# Editing an antibody against a histidine kinase domain

The binder, an antibody Fv, covered a helical surface of the dimerisation and phosphoacceptor domain of a bacterial signal transduction histidine kinase, where hydrophobic patches lay beside charged side chains. All structures and binding outcomes described here came from computation, not from experiment.

Target sequence: MSVELRSPLTAIKGSAKILLDGDGITEDIHKEFLEIINSESDRLTRLIIDAQSLTDILETAVAGAHDPEANRP

Starting design: VH: QVQLQQPGTELVNPGASLKMSCKTSGYHFALREMHWVKQTPGQGLEWIGAIMAFIGSISYSQKFKGKATLTTDTSSSTAYMQLSSLTSEDSAVYYCARYKNHSLDYWGQGTSVTVSS VL: QIVLTQSPSSLAVSVGEKVTLSCKSSQSLLDMDKTNNYLAWYQQKSGRSPKLLLHWASTRASGVPDRFTGSGSGTDFTLTISSVKAEDLAVYYCQQDYTLPLTFGGGTKLEIK

Co-folded model of the target and the binder:
């Protein structure tokens, strides 16, 4: 779960830092970093959705395990 | 103009390793992901993995973990893929492709790998 | 992983005919804000590498003729060639980037009669 989140976040933070520093950035390079931030934000959002889906699956499994009388032989 | 250059043909022995190159020009190499795709002759396309030099990130398809190793040399704007422990199952065309806008917008011409038995 | 199923597997048409190719995804490719679908279409001519035709399901890549149009959303997508030319002989692939691993459809082979 956390490994996938680290990569998009690292790209976003790195791009933002370069844009804030500002030195010698041409218009096309500036746009490249904005595009990286945008696309990695999309990827991060999808990872959060996938993690929430996994959490829902785990919560269902925990609820089933919490009712042990139904499942014990 | 964006160009990705790959060697055309590699004939290799079973059990060997092969490192193939993808030399790029015409864009900011470190700022775009380089993806690698396998195509078996007459078959579909399989994603191998991706690498981005800017943040040093590498992702692999589960199928290719332990088989493929992705690296870059930013000073020469070149991406590399090494395939290890080659078998006939590895005979295929291998592409490098630049990732942009959730798609692969420029592709190399492909390296045709034949693993002789 | 997301499975893309293309149909038909092959077809043959005459120059000037309209062609529609299907790509169906095992899950929705529509983003959270419901604006974009993470689907691309590629053309691959024999002996050549794939060429990007469309991204975001319907946005043409630079230099792609407007006879190529993409439509659909969610799980069902269509590539349409409004008037086929002889040069359109190729295999067409769809590809998703909703989540890793990237996956491709099995392809549709378009032949010209």
């Amino acid at each position: 779960m956390s490994v996938e989140l680290r990569s998009p976040l690292t790209a976003i933070k790195g791009s933002a830092k370069i844009l804030l520093d500002g030195d010698g950035i041409t218009e096309d390079i500036h746009k490249e970093f904005l595009e990286i931030i945008n696309s990695e934000s999309d990827r991060l959002t999808r990872l959060i959705i996938d993690a929430q889906s996994l959490t829902d699956i785990l919560e269902t499994a925990v609820a089933g395990a919490h009712d042990p009388e139904a499942n014990r032989p | 103009q964006v160009q990705l250059q790959q060697p055309g043909t590699e004939l290799v022995n079973p059990g060997a390793s092969l490192k193939m190159s993808c030399k790029t020009s015409g864009y900011h190499f470190a700022l775009r992901e380089m993806h690698w795709v396998k195509q078996t002759p007459g078959q579909g396309l399989e994603w191998i993995g991706a690498i981005m030099a800017f943040i040093g990130s590498i992702s692999y398809s589960q199928k290719f973990k332990g088989k493929a190793t992705l690296t870059t040399d930013t000073s020469s704007s070149t991406a590399y893929m090494q395939l290890s422990s080659l078998t006939s199952e590895d005979s295929a065309v291998y592409y490098c492709a630049r990732y942009k806008n959730h798609s692969l917008d420029y592709w190399g011409q492909g390296t045709s790998v034949t693993v002789s038995s | 992983q997301i499975v893309l199923t293309q149909s038909p597997s092959s077809l043959a048409v005459s120059v000037g005919e309209k062609v529609t190719l299907s790509c169906k995804s095992s899950q929705s490719l529509l983003d959270m804000d419901k604006t974009n679908n993470y689907l691309a279409w590629y053309q691959q001519k024999s002996g050549r590498s794939p060429k990007l035709l469309l991204h975001w399901a319907s946005t043409r890549a630079s230099g792609v003729p407007d006879r190529f149009t993409g439509s659909g959303s969610g799980t069902d997508f269509t590539l349409t060639i409004s008037s086929v030319k002889a040069e359109d002989l190729a295999v067409y692939y769809c590809q998703q980037d909703y989540t890793l691993p990237l996956t491709f459809g099995g392809g549709t082979k378009l032949e010209i009669k």

Numbering is sequential along each chain; H: and L: mark the binder's heavy and light chains, and target residues have no prefix. Each mutant was compared with the template, the best design so far, which was replaced only where stated.

## L:methionine 32 to arginine and L:tyrosine 38 to arginine

The two arginines were expected to weaken binding. In CDR-L1, L:Met32 had rested against Thr45 and Ile49, while L:Tyr38 had packed against and hydrogen-bonded to Arg46. The mutant could not be placed reliably, perhaps because it added positive charge near Arg46.

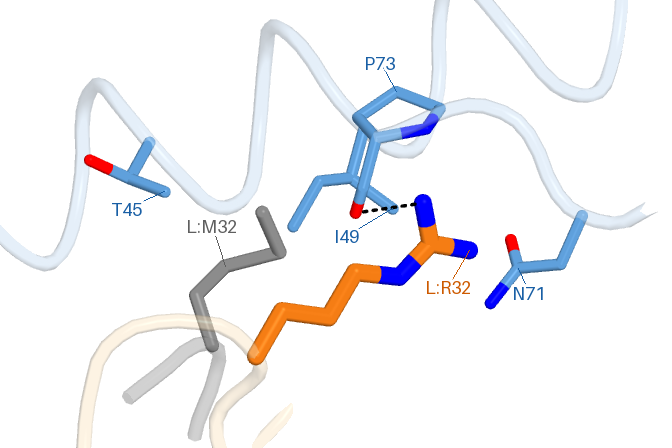
L:methionine 32 to arginine near Thr45 and Ile49, with the old side chain gray, the new one orange and target residues blue. These views use one predicted model apiece and draw its polar contacts as dashes; a bond that most other predictions lack is treated as absent in the text.

## H:glutamate 33 to proline and L:threonine 99 to valine

Per the model, this pair probably impaired recognition of the target. H:Glu33 in CDR-H1 had formed a salt bridge with Arg43, despite lying near the like-charged Glu40; L:Thr99 in CDR-L3 had only grazed Arg46 and Asp50. No dependable complex emerged, possibly because proline both removed the bridge and constrained the backbone.

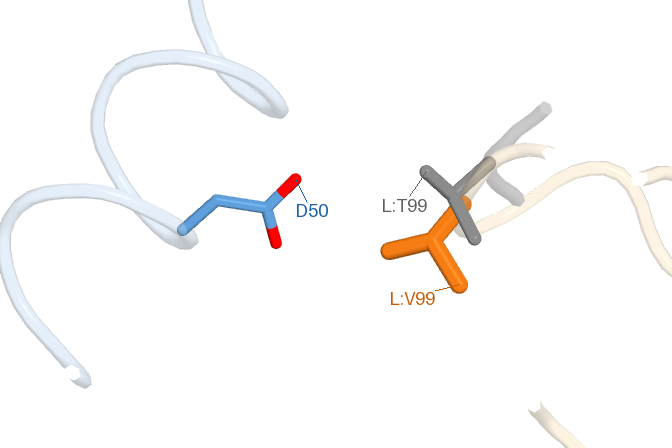
L:threonine 99 to valine beside Asp50.

## H:methionine 52 to arginine, H:tyrosine 99 to leucine and L:threonine 99 to leucine

In this triple mutant, the binder's predicted hold was essentially unchanged. H:Arg52 in CDR-H2 exchanged packing on Ile36 for a salt bridge with Glu40, but approached the positive Arg43. L:Leu99 settled against Leu47 and Asp50, whereas H:Leu99 in CDR-H3 lost the tyrosine's hydrogen bond to Arg43. Gains and losses may have cancelled.

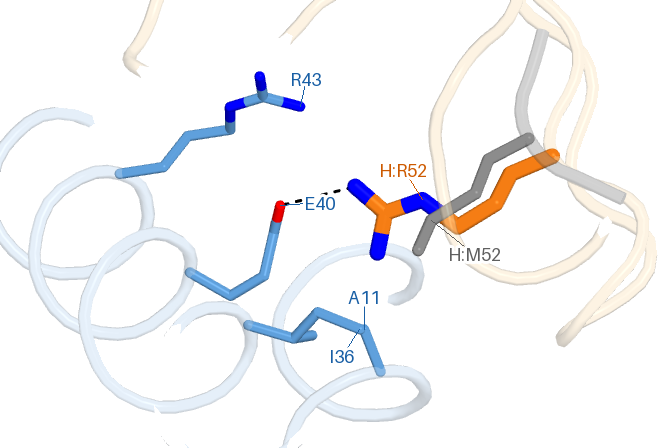
H:methionine 52 to arginine among Ala11, Ile36, Glu40 and Arg43.

## H:leucine 31 to phenylalanine and H:glutamate 33 to glycine

With these CDR-H1 edits, predicted affinity decreased. H:Leu31 had nestled against Glu32, Phe33 and Ile36, and the mutant's position on the target was uncertain. The larger ring may have crowded that patch, while glycine could not preserve the bridge to Arg43.

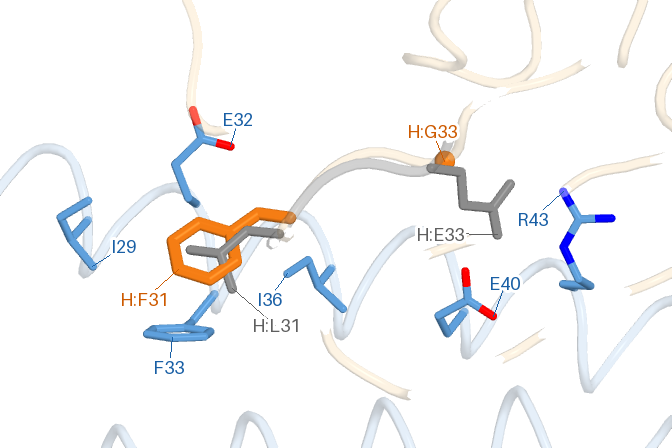
H:leucine 31 to phenylalanine and H:glutamate 33 to glycine near Glu32, Phe33, Ile36 and Arg43.

## H:phenylalanine 54 to alanine, H:serine 57 to proline and H:histidine 102 to lysine

Once these edits were made, modelled recognition deteriorated, and no trustworthy arrangement remained. H:Phe54 in CDR-H2 had covered Gly14, Ser15, Ile18 and Phe33. H:Ser57 had merely brushed Ser7, as H:His102 in CDR-H3 had brushed Ser39, Asp42 and Arg46. Losing the ring was a plausible cause, although it was not tested alone.

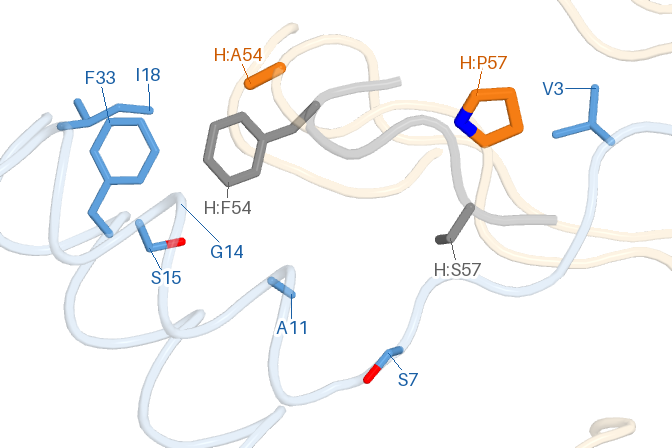
H:phenylalanine 54 to alanine and H:serine 57 to proline near Ser7, Gly14, Ser15, Ile18 and Phe33.

## H:leucine 31 to alanine, H:arginine 32 to lysine and L:aspartate 97 to proline

Engineered into the template, these edits loosened predicted binding and left the complex ill defined. Alanine offered less surface to Phe33 and Ile36, lysine replaced an arginine bridging Glu32 and Glu35, and proline may have distorted CDR-L3 at its backbone hydrogen bond with Arg46. Any of them could have been responsible.

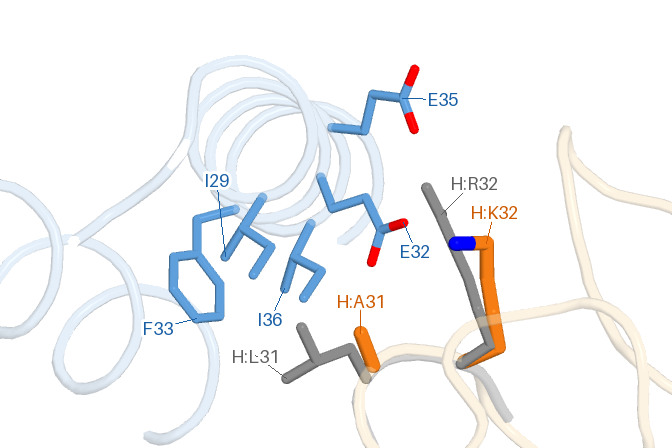
H:leucine 31 to alanine and H:arginine 32 to lysine near Glu32, Phe33, Glu35 and Ile36.

## L:aspartate 31 to leucine and L:threonine 99 to leucine

The two leucines were expected to improve binding, and the mutant became the template. Where aspartate had made no lasting contact, L:Leu31 in CDR-L1 packed against Thr45 and Arg46; L:Leu99 reached Arg46, Leu47 and Asp50. L:Asp97 gained a salt bridge with Arg46 and H:His102 met Ser39, although L:Met32 left Thr45. Burying the carbon-rich parts of these target side chains probably helped.

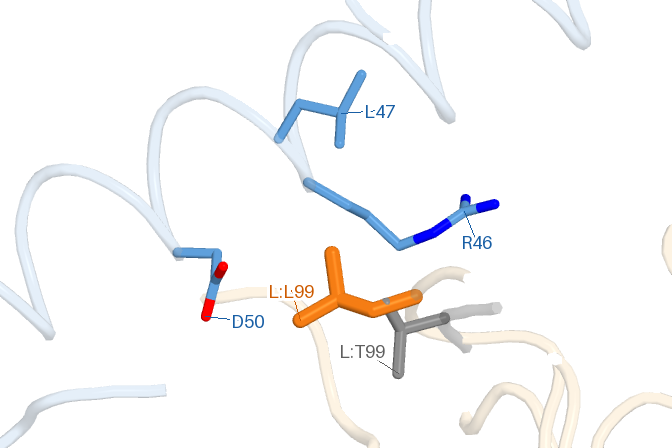
L:threonine 99 to leucine beside Arg46, Leu47 and Asp50.

## L:serine 28 to lysine and L:aspartate 97 to asparagine

Per the model, this pair probably left recognition intact. Position L:28 in CDR-L1 never engaged the target steadily. L:Asn97 kept the backbone hydrogen bond to Arg46 but lost the salt bridge, suggesting that this charge was dispensable here. The H:Tyr99 bond to Arg43 and L:Leu99 packing on Arg46 also lapsed without evident cost.

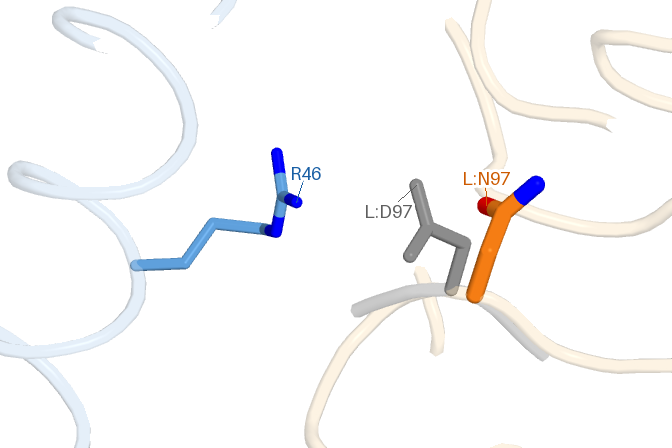
L:aspartate 97 to asparagine beside Arg46.

## L:aspartate 33 to glutamate and L:lysine 34 to asparagine

In this CDR-L1 mutant, the computed hold was stronger, and both edits were carried forward. Neither original residue had made a persistent contact. The longer L:Glu33 reached Thr45, and the amide-bearing L:Asn34 hydrogen-bonded to Asp42, apparently extending the interface.

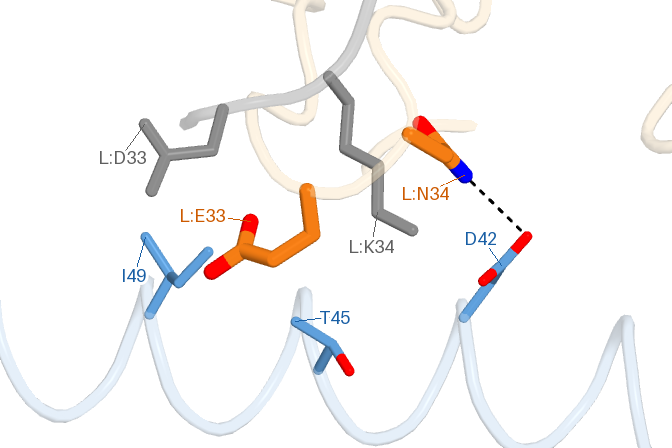
L:aspartate 33 to glutamate and L:lysine 34 to asparagine near Asp42, Thr45 and Ile49.

## L:tyrosine 38 to phenylalanine and L:tyrosine 98 to serine

With both tyrosines replaced, predicted affinity fell. Lacking a hydroxyl, L:Phe38 lost hydrogen bonds to Asp42 and Arg46 and packed on Asp42 instead of Arg46. L:Ser98 in CDR-L3 kept its backbone bond to Arg46 but traded ring packing for another hydrogen bond. H:His102 bonded to Asp42 as L:Asn34 let go. Stripping the aromatic cover from Arg46 probably outweighed the new contacts.

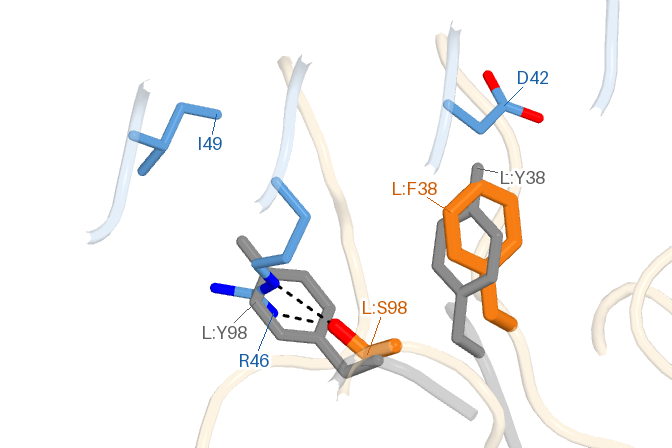
L:tyrosine 38 to phenylalanine and L:tyrosine 98 to serine around Asp42, Arg46 and Ile49.

## H:lysine 100 to arginine and L:asparagine 36 to arginine

After these edits, modelled recognition continued much as before. H:Arg100 in CDR-H3 turned a glancing contact with Glu35 into a salt bridge, while position L:36 in CDR-L1 remained unengaged. The contacts did not explain why the bridge brought no benefit.

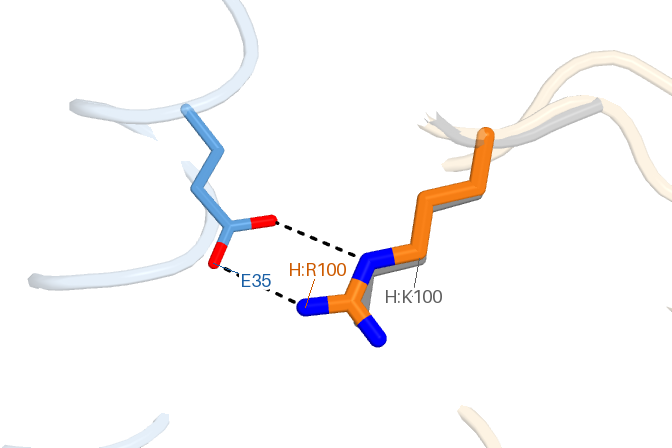
H:lysine 100 to arginine beside Glu35.

## H:methionine 52 to arginine, H:histidine 102 to aspartate and L:leucine 100 to arginine

Engineered into the template, these edits tightened predicted binding, and all were adopted. H:Arg52 again left Ile36 to bridge Glu40, now without crowding Arg43. H:Asp102 drew back from Ser39, and L:Arg100 in CDR-L3, replacing an unengaged leucine, lay near the like-charged Arg43. That residue switched salt-bridge partners from H:Glu33 to L:Asp97, while H:Leu31 lost Ile36 and H:Ile55 lost Ser7. Better overall charge pairing may have helped, but no edit could be credited alone.

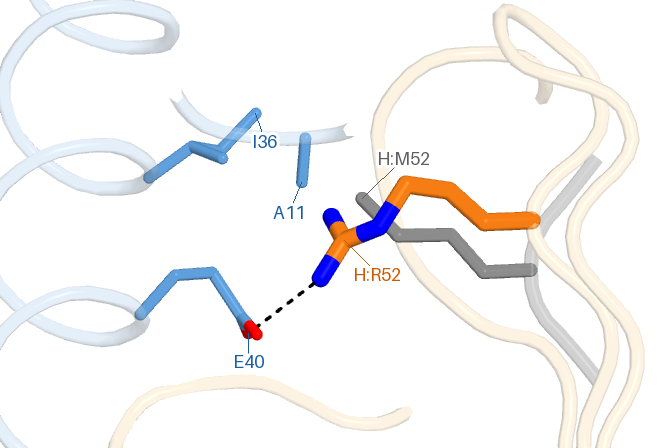
H:methionine 52 to arginine near Ala11, Ile36 and Glu40.

## L:methionine 32 to serine, L:threonine 35 to glycine and L:tyrosine 98 to phenylalanine

These edits were expected to leave binding about as it was. Neither CDR-L1 position touched the target consistently, before or after. L:Phe98 retained both the packing and the backbone bond at Arg46, suggesting that this hydroxyl was unnecessary.

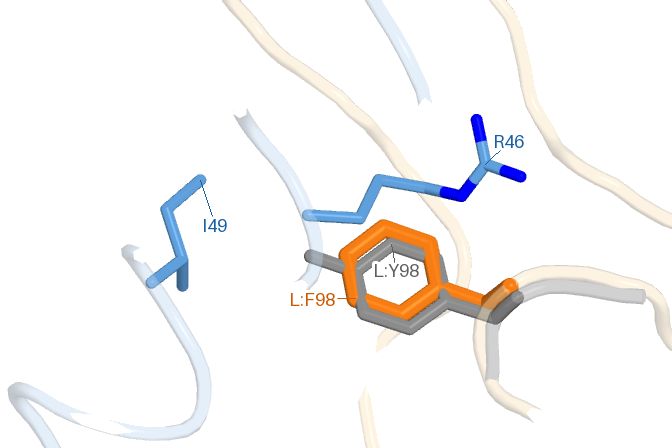
L:tyrosine 98 to phenylalanine beside Arg46 and Ile49.

## H:serine 57 to threonine and H:lysine 100 to arginine

Per the model, this pair probably made little difference to recognition. With its extra methyl group, H:Thr57 packed on Ser7 and Thr10, and H:Arg100 again bridged Glu35. Added contacts once more brought no clear gain.

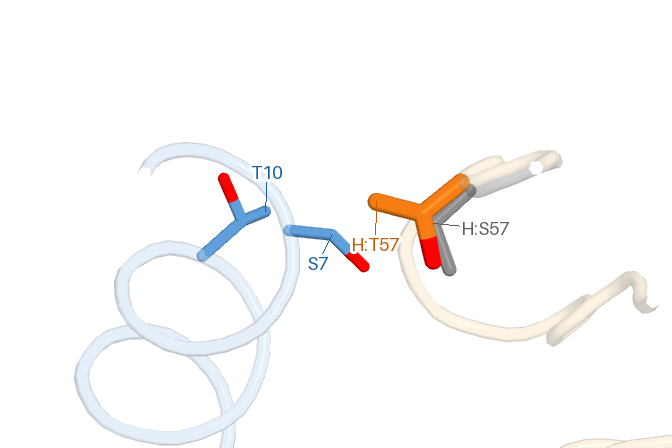
H:serine 57 to threonine beside Ser7 and Thr10.

## H:arginine 32 to aspartate and H:arginine 52 to lysine

In this mutant, the predicted hold was weaker. H:Asp32 gave up the salt bridges with Glu32 and Glu35 and set a negative charge beside Glu32, while the shorter H:Lys52 only skimmed Ile36 and Glu40. H:Ser57 gained a hydrogen bond to Ser7, but H:His28 lost one to Asp28. Poorer pairing with the glutamates was the likely cause.

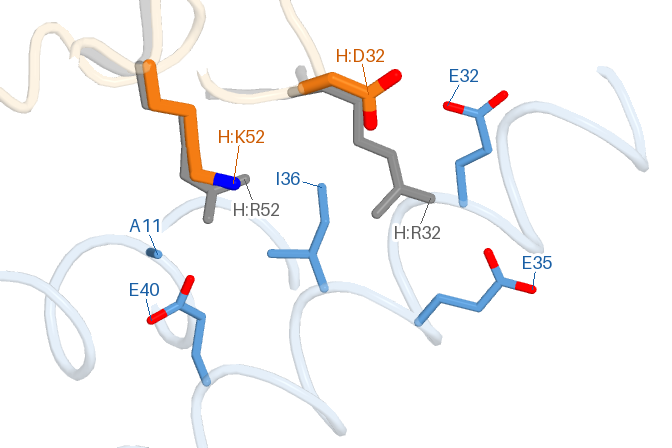
H:arginine 32 to aspartate and H:arginine 52 to lysine near Glu32, Glu35, Ile36 and Glu40.

## The resulting design and the target's preferences

The best design carried H:Arg52, H:Asp102, L:Leu31, L:Glu33, L:Asn34, L:Leu99 and L:Arg100. It was predicted to bind far better than the starting design, through a confidently modelled interface.

Final design: VH: QVQLQQPGTELVNPGASLKMSCKTSGYHFALREMHWVKQTPGQGLEWIGAIRAFIGSISYSQKFKGKATLTTDTSSSTAYMQLSSLTSEDSAVYYCARYKNDSLDYWGQGTSVTVSS VL: QIVLTQSPSSLAVSVGEKVTLSCKSSQSLLLMENTNNYLAWYQQKSGRSPKLLLHWASTRASGVPDRFTGSGSGTDFTLTISSVKAEDLAVYYCQQDYLRPLTFGGGTKLEIK

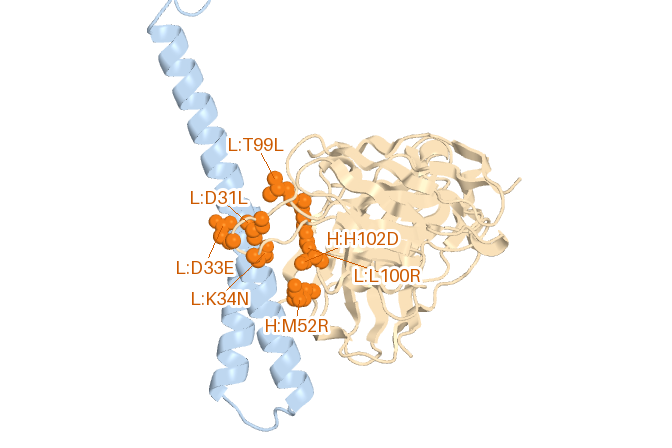
The final complex, with the target pale blue, the binder pale orange and side chains that differ from the start as orange spheres.

Although edits were always tested in groups, the predictions favored a consistent pattern. On the heavy chain, they favored arginines at H:32 and H:52 facing Glu32, Glu35 and Glu40, with leucine at H:31 and phenylalanine at H:54 covering the patch around Phe33. On the light chain, they favored enclosing Arg46 with tyrosine at L:38, an aromatic ring at L:98 and backbone hydrogen bonds from L:97 and L:98. Leucines at L:31 and L:99, glutamate at L:33 and asparagine at L:34 broadened contact from Asp42 to Asp50.

The predictions disfavored mutants that removed the rings around Arg46, shrank H:Phe54, resized H:Leu31, placed an acid opposite Glu32 or introduced prolines into the contacting loops. An extra salt bridge to Glu35 offered no clear advantage.